# A nanobody against a bacterial nucleotidyltransferase

Target nucleotidyltransferase: MNAPLLDRLGTTDDDIADFCRTWKIVRFELFGSVLRDDFDAKSDIDILVTFAQQARWRFADLLDMEDDLKRMFGREVDLVERPLLEQSPNWIRRRAILESATQVYASA

Starting nanobody: EVQLVESGGGLVQPGGSLRLSCAASGFTLDDNDLIHWVRRAPGKGEELVARLQPGLLVTYYADSVKGRFTISADISKNTAYLQMNSLRVEDTAVYYCARRRTYIGGLSSSKSDLHWGQGTLVTVSS

Predicted starting complex, target first:
């Protein structure tokens, strides 16, 4: 039930799902200003991802992944891995993000 | 002008330690600067060794260095660091510091938005 959020981003469930399958993402979530009323045309998209356990990416792949997202959304993106965030000692920001994050895609 | 200058490389024996520094000038490091350490060994492509998002204190380490290397930043000194312990011969490479802004930044593409240092050579050899 993410249609209004995806409309805000100018994309579709199918586009997100195709991206996630291509990059072996099992969980795709949004956080930050995209979920709030202060989101505007210049706001970046803050994204929280979980990769499949066997996924391994080279540095160039990570850059290509971010480029794909920028083309899809027409904006800069900030891609954060959920398991890495969960290990962050910055408990205030960690909690705020994890409690507010909105799931857009999950694999079956 | 934005500049990153790496230092601290050198020759070290296997099992030794080095601390690399990445001094920023022309801008002030803050919580929104995504810091990377990337290495290039002869005949190999670039390997992302470590990445730090300072505001979130989110770190990434390549499996090959996990438990041995630590990335950090000292904003008051405008400098990022890579502490390298238990060095191995396969850690021999030129190490580069790279920076891009997270989510406040702008409209730019990903690769052209990375600001790179000139690199510092680390040689691990008996």
């Amino acid at each position: 039930m993410n249609a209004p959020l995806l409309d805000r981003l100018g994309t579709t469930d199918d586009d997100i799902a195709d991206f996630c399958r291509t990059w072996k993402i099992v969980r795709f979530e949004l956080f930050g200003s995209v979920l709030r009323d202060d989101f505007d045309a210049k706001s970046d998209i803050d994204i929280l991802v979980t990769f499949a356990q066997q996924a391994r990416w080279r540095f160039a792949d990570l850059l290509d992944m971010e480029d794909d997202l920028k083309r899809m959304f027409g904006r800069e993106v900030d891609l954060v891995e959920r398991p890495l965030l969960e290990q962050s000692p910055n408990w205030i920001r960690r909690r705020a993000i994890l409690e507010s994050a909105t799931q857009v895609y999950a694999s079956a | 002008e934005v500049q990153l200058v790496e230092s601290g490389g050198g020759l070290v024996q296997p099992g030794g330690s080095l601390r690399l520094s990445c001094a920023a000038s022309g801008f002030t490091l803050d919580d929104n600067d995504l810091i990377h350490w990337v290495r290039r060994a002869p005949g190999k492509g670039e390997e992302l060794v470590a990445r730090l998002q300072p505001g979130l204190l989110v770190t990434y380490y390549a499996d090959s260095v996990k438990g041995r290397f630590t990335i950090s930043a000292d904003i008051s000194k405008n400098t990022a660091y890579l502490q390298m312990n238990s060095l191995r011969v396969e850690d021999t490479a030129v190490y580069y510091c790279a920076r891009r802004r997270t989510y406040i930044g702008g409209l730019s593409s990903s690769k052209s938005d990375l600001h790179w240092g000139q690199g510092t050579l680390v040689t691990v050899s008996s």

The site combined hydrophobic and acidic surfaces. Target F59, on a helix, sat against nanobody H36, V38, L48 and W116. CDR2 covered target V80, L84, L85 and I97 and followed the target loop from S88 to N90. CDR3 lay across a charged region that included target D44, E66, E76 and D78.

None of these nanobodies was made or assayed, so all structures and binding effects are predictions. Residues are numbered sequentially along each chain, not by an antibody scheme. Every substitution was in the nanobody, and each mutant was compared with the template, meaning the best design up to that point.

## CDR3 on the acidic surface and CDR2 on its neighbours

S110->E, in CDR3, was predicted to strengthen binding. The serine had hydrogen-bonded to target D67 and rested against target K70, whereas the glutamate found no lasting partner. Elsewhere, nanobody R100 gained a salt bridge to target D78 and was no longer close to the like charge of target K70. Nanobody I104 settled onto target F31 and D78, while nanobody T102 and Y103 lost some packing. The benefit probably came from this rearrangement of the loop, and E110 entered the template.

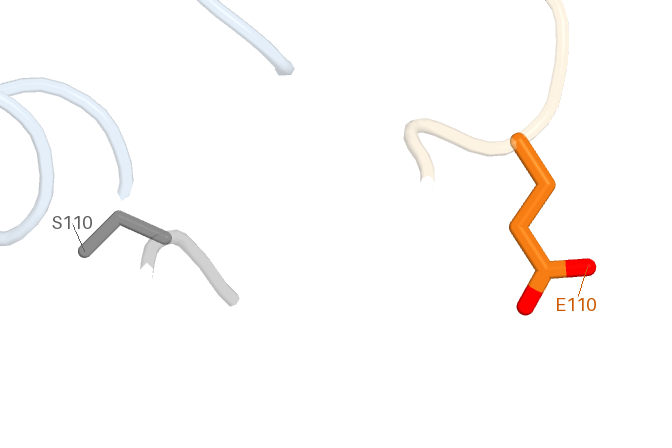
S110->E with the earlier nanobody overlaid on the new pose, the old side chain gray and the new one orange; target residues, blue in close-ups, were too distant to draw here. Only one of the repeated predictions is pictured each time, with dashes for its possible hydrogen bonds; the text counts only contacts that most of the models share.

Combining L57->E in CDR2 with R100->Q in CDR3 was predicted to weaken binding. E57 kept the leucine's packing against target P89 and N90 and added a backbone hydrogen bond to target S88. R100 had formed salt bridges to target E66 and D78, and the neutral glutamine held on to neither. Removing a positive charge from an acidic surface seemed the likelier cause, although the substitutions were not separated. The template was unchanged.

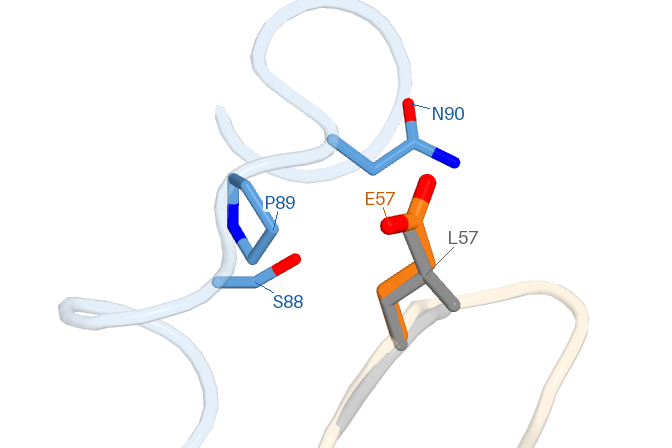
L57->E beside target S88, P89 and N90.

T102->V alone was predicted to weaken binding greatly, and was dropped. The threonine had hydrogen-bonded to target D78, and with valine the nanobody could not be placed reliably on the target. Valine is about the same size but has a methyl group in place of the hydroxyl, which suggested that the hydroxyl mattered beside this carboxylate.

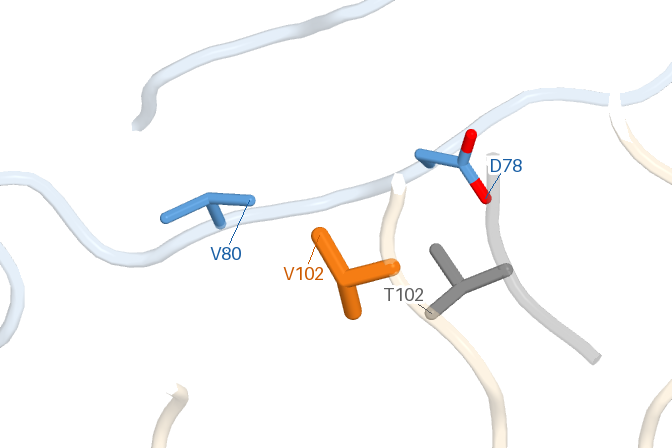
T102->V with target D78 and V80.

The pair V58->Y and S108->Y was also predicted to weaken binding sharply. V58 had fitted against target L84 and L85, while S108 had hydrogen-bonded to target D44 and the backbone of target K42. The mutant gave no trustworthy complex and was discarded. A bulky ring may have crowded either place, but neither tyrosine could be singled out.

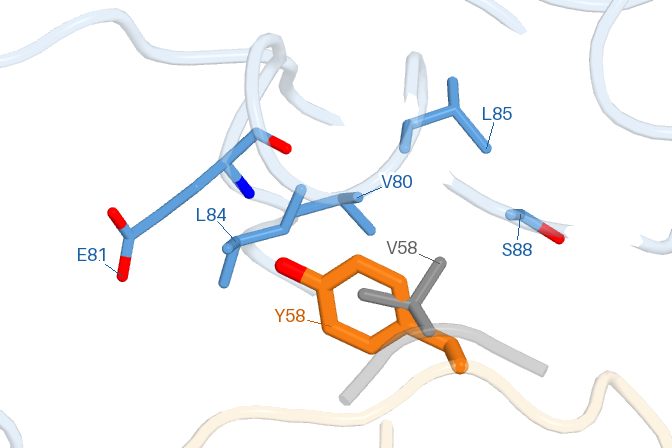
V58->Y overlaid on the template's pose, among target V80, E81, L84, L85 and S88.

## CDR3 along the target loop around K42

With L107->H and K111->P, binding was predicted to strengthen. L107 had only grazed target K42, but the histidine packed along target D40, K42 and S43 and hydrogen-bonded to D40 and S43. The proline gave up the lysine's salt bridge to target E76, and nanobody S108 lost a hydrogen bond to the backbone of target K42. A polar ring plausibly suited this polar loop better than leucine, though proline may also have helped by stiffening CDR3. Both substitutions were carried forward.

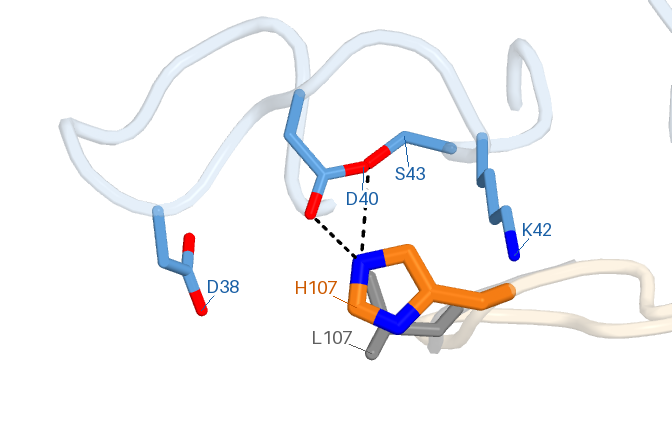
L107->H with target D38, D40, K42 and S43.

Y103->H together with S109->G left predicted binding essentially unchanged. Either ring at position 103 made only glancing contact with target D44, D46 and D78, and neither residue at 109 had a stable partner. A new backbone hydrogen bond from nanobody G105 to target R36 brought no evident advantage, and the template stayed as it was.

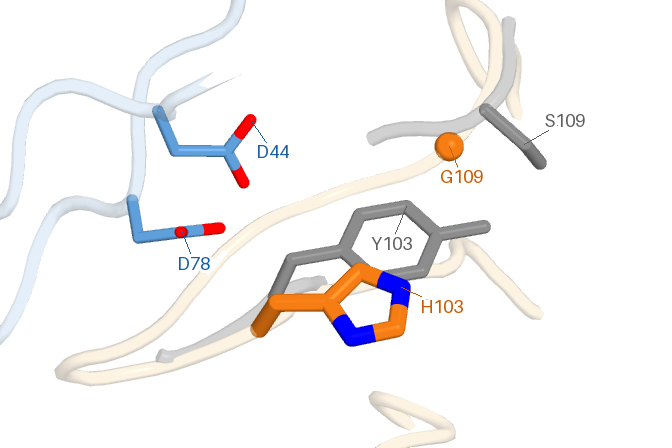
Y103->H and S109->G, shown with target D44 and D78.

## CDR2 and CDR3 across the site

The triple mutant R51->N, Y103->W and P111->L was predicted to weaken binding severely. R51, in CDR2, had formed a salt bridge to target E81, while Y103 and P111 had only brushed acidic target residues. No dependable pose emerged, and none of the substitutions was kept. Loss of the salt bridge was one possible cause, as were the larger ring and the removal of proline's backbone constraint.

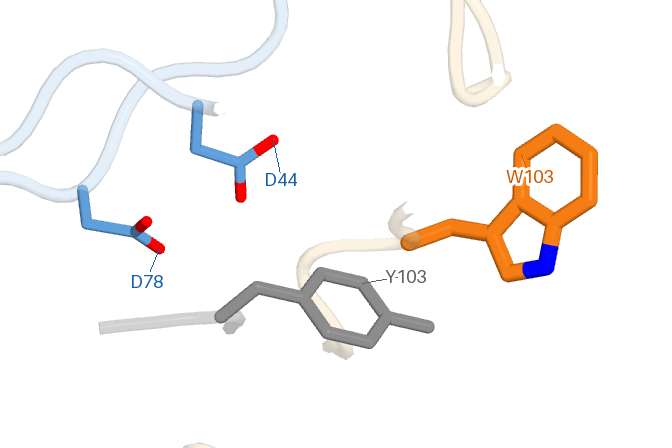
Y103->W superposed on the template's pose, near target D44 and D78.

R51->W, G55->Q and T102->N were likewise predicted to weaken binding by a wide margin, and were set aside. Each replaced a residue with a polar contact: R51 to target E81, the G55 backbone to target N90, and T102 to target D78. The modelled complex was too uncertain to show what took their place. Any of these changes could have been responsible, including the addition of a side chain where glycine had allowed a close approach.

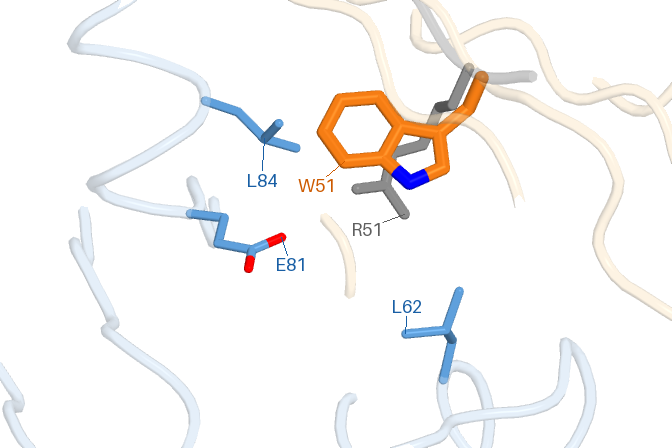
R51->W with target L62, E81 and L84.

Introducing phenylalanines through L57->F and L114->F was predicted to weaken binding greatly. L57 had lain against target P89 and N90, with a backbone hydrogen bond to target S88, and L114 had touched target F59 and L63. The mutant had no well-defined binding mode and was not retained. Both positions stayed hydrophobic, so size or shape at one or both was the likely problem.

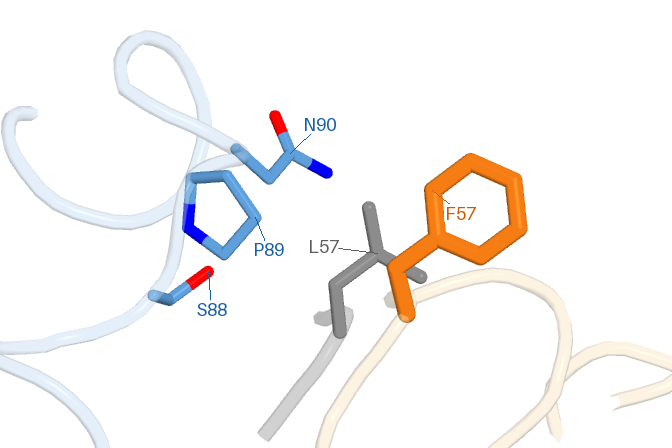
L57->F overlaid on the template's pose, beside target S88, P89 and N90.

For V58->H with H107->D, the prediction was again much weaker binding, and the template stood. No reliable pose was found, leaving only the old contacts as a guide. V58 had occupied the hydrophobic surface of target L84 and L85, where a larger polar ring might fit poorly. H107 had hydrogen-bonded to target D40 and S43, where an aspartate might be repelled by D40. These effects could not be told apart.

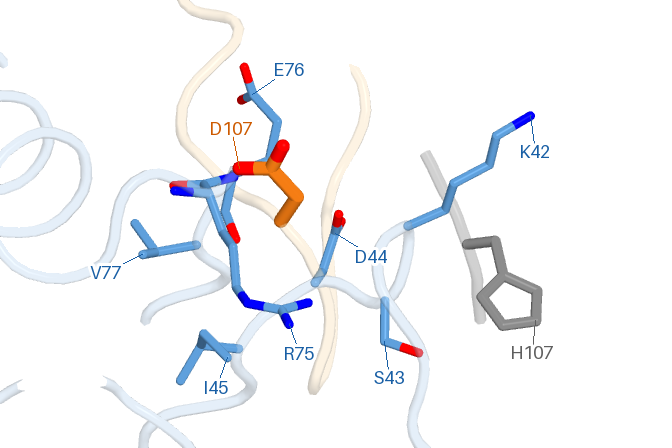
H107->D superposed on the template's pose, with target K42 to I45 and R75 to V77.

## The target's N90 loop, R93 and the D78 strand

L57->E, T102->S and G105->F together were predicted to strengthen binding. E57 preserved the leucine's contacts and added a hydrogen bond to target N90. S102 retained the hydrogen bond to target D78, consistent with a role for a small hydroxyl side chain. G105 had made a backbone hydrogen bond to target D46; the phenylalanine instead lay against target R93, a pairing that aromatic rings and arginine often favor.

Target R93 also gained a salt bridge to nanobody D31 and lost its packing with nanobody L56, while nanobody H107 lost its hydrogen bond to target D40 and its packing with target K42. The gain could not be assigned to any one substitution, and all three joined the template.

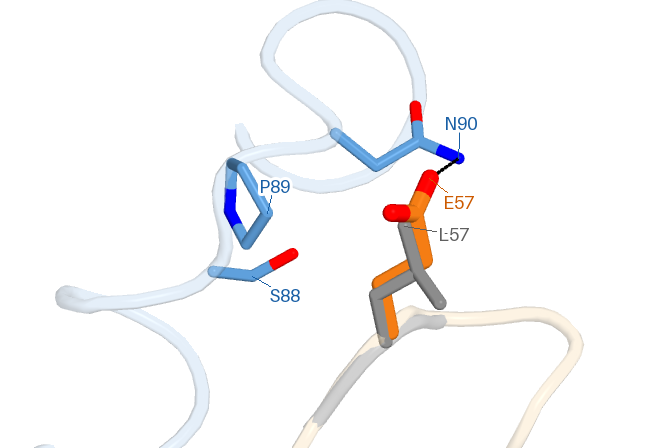
L57->E next to target S88, P89 and N90.

Y103->H with D113->V had no appreciable effect on predicted binding. The histidine kept the tyrosine's backbone hydrogen bond to target D78, added a hydrogen bond to target D44, and packed against target D44 and E76. Position 113 had no persistent contact before or after. The extra contacts did not translate into a gain, and the pair was not adopted.

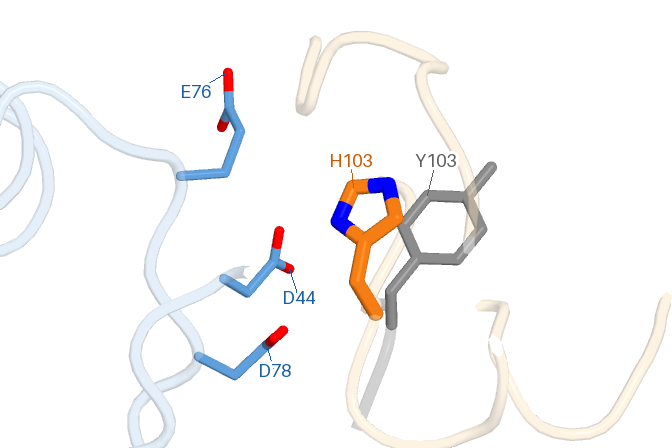
Y103->H among target D44, E76 and D78.

The mutant carrying E57->Y and S112->Y was predicted to bind more weakly. Y57 still touched target P89 but lost the glutamate's hydrogen bonds to target S88 and N90. S112 had only skimmed target K70 and E76, whereas Y112 hydrogen-bonded to target D44 and D78 and met target E76 through packing and a backbone hydrogen bond. The losses in CDR2 may have outweighed these additions, or the ring at 112 may have carried its own cost. Neither tyrosine was kept.

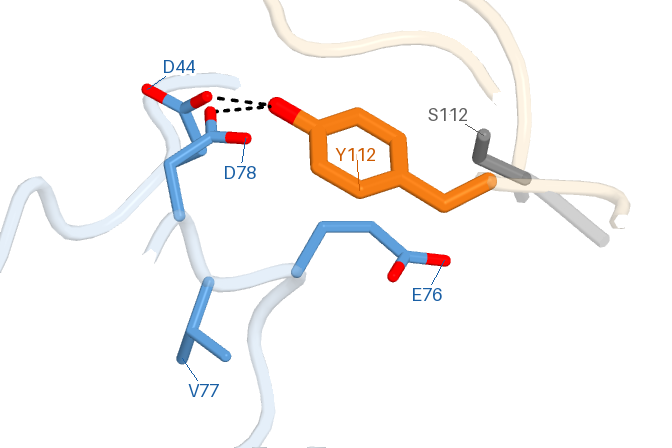
S112->Y with target D44, E76, V77 and D78.

## The rim of the interface and the F59 patch

On its own, S109->G was predicted to leave binding about the same. The serine's faint contact with target K42 disappeared with glycine, suggesting that this side chain contributed little. The template retained S109.

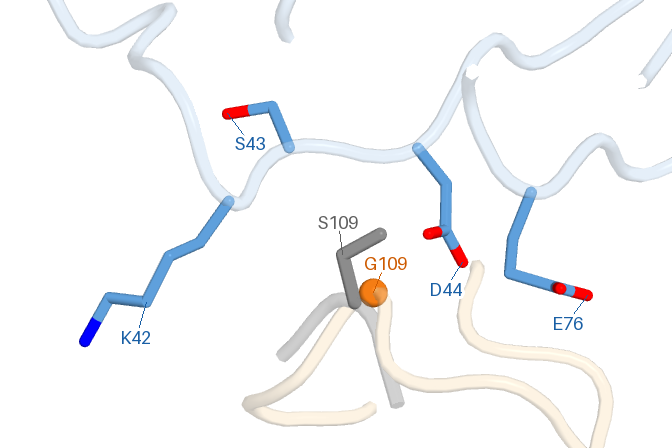
S109->G near target K42, S43, D44 and E76.

Pairing P54->I in CDR2 with Y103->H was predicted to strengthen binding. Neither proline nor isoleucine at 54 engaged the target steadily. H103 packed against target D44 and lacked the tyrosine's backbone hydrogen bond to target D78. Nanobody H107 gained a hydrogen bond to target D38, while nanobody R100 lost its salt bridge to target D78 and nanobody L114 its contact with target L63.

These contacts did not explain the gain. Because Y103->H had appeared in two neutral mutants, an effect of I54 on the shape of CDR2 was plausible, but it was never examined alone. Both substitutions were carried forward.

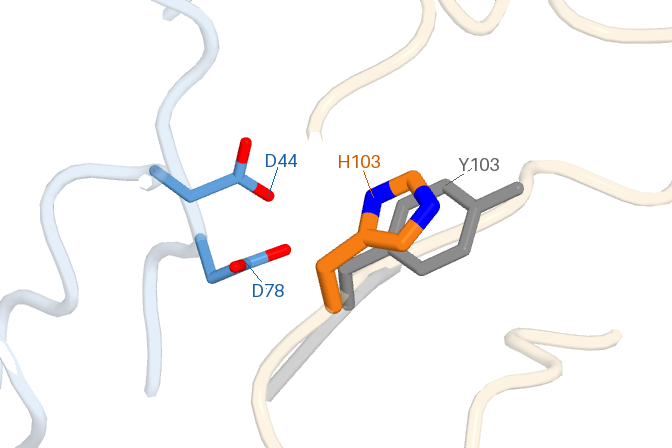
Y103->H beside target D44 and D78.

S112->A with L114->N was predicted to weaken binding. Alanine, like serine, stayed at the fringe of target K70 and E76. The asparagine lost the leucine's packing against target F59 and only grazed target L63. Hydrogen bonds from nanobody H107 to target D38, and between the backbones of nanobody S109 and target K42, also disappeared. Placing a polar amide in the hydrophobic cluster around target F59 was the more likely cause, and the template was left unchanged.

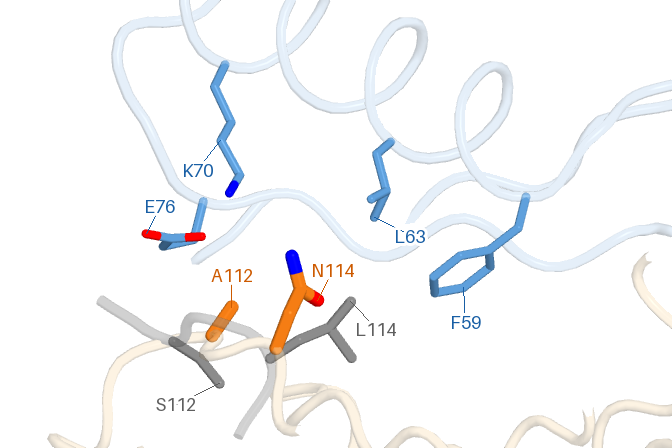
S112->A and L114->N with target F59, L63, K70 and E76.

## The interface as a whole

The best design carried P54->I, L57->E, T102->S, Y103->H, G105->F, L107->H, S110->E and K111->P. It was predicted to bind far more strongly than the starting nanobody, and its interface was modelled with confidence.

Final nanobody: EVQLVESGGGLVQPGGSLRLSCAASGFTLDDNDLIHWVRRAPGKGEELVARLQIGLEVTYYADSVKGRFTISADISKNTAYLQMNSLRVEDTAVYYCARRRSHIFGHSSEPSDLHWGQGTLVTVSS

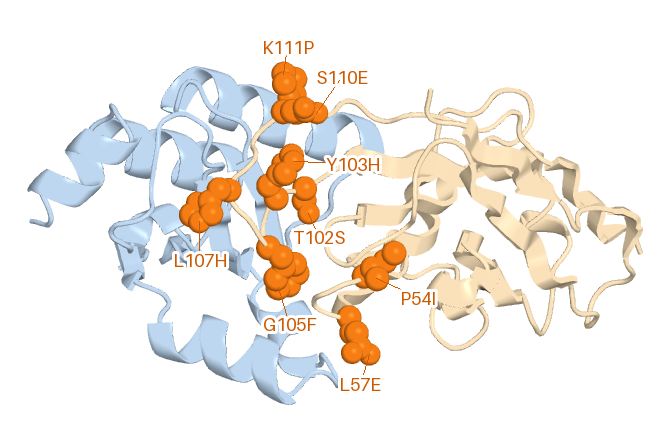
The whole final complex, with the target pale blue, the nanobody pale orange, and side chains that differ from the start as orange spheres.

The predictions favored a binder that kept the target's hydrophobic surfaces covered. Nanobody H36, V38, L48, L114 and W116 surrounded target F59. Nanobody L56, V58 and Y60 covered target V80, L84, L85 and I97, and nanobody I104 reached target F31. The target's stretch from S88 to R93 was held by CDR2 backbone hydrogen bonds and by nanobody E57, with nanobody D31 and F105 meeting target R93.

Opposite the acidic residues, the favored designs had positive charges or hydrogen-bond donors: nanobody R51 for target E81, R100 for target E66, and H107 for the target loop around D38. A small hydroxyl side chain was preferred at nanobody position 102, although its bond to target D78 was not among the final contacts. Nanobody I54, E110 and P111 were kept despite little or no direct contact.

The clearest change to avoid was valine at 102. With less certainty, because they came in combinations, the predictions also disfavored removing the arginine at 51 or 100, placing rings at 57, 58 or 108, putting an acid at 107, and replacing L114 with a bulkier or polar side chain.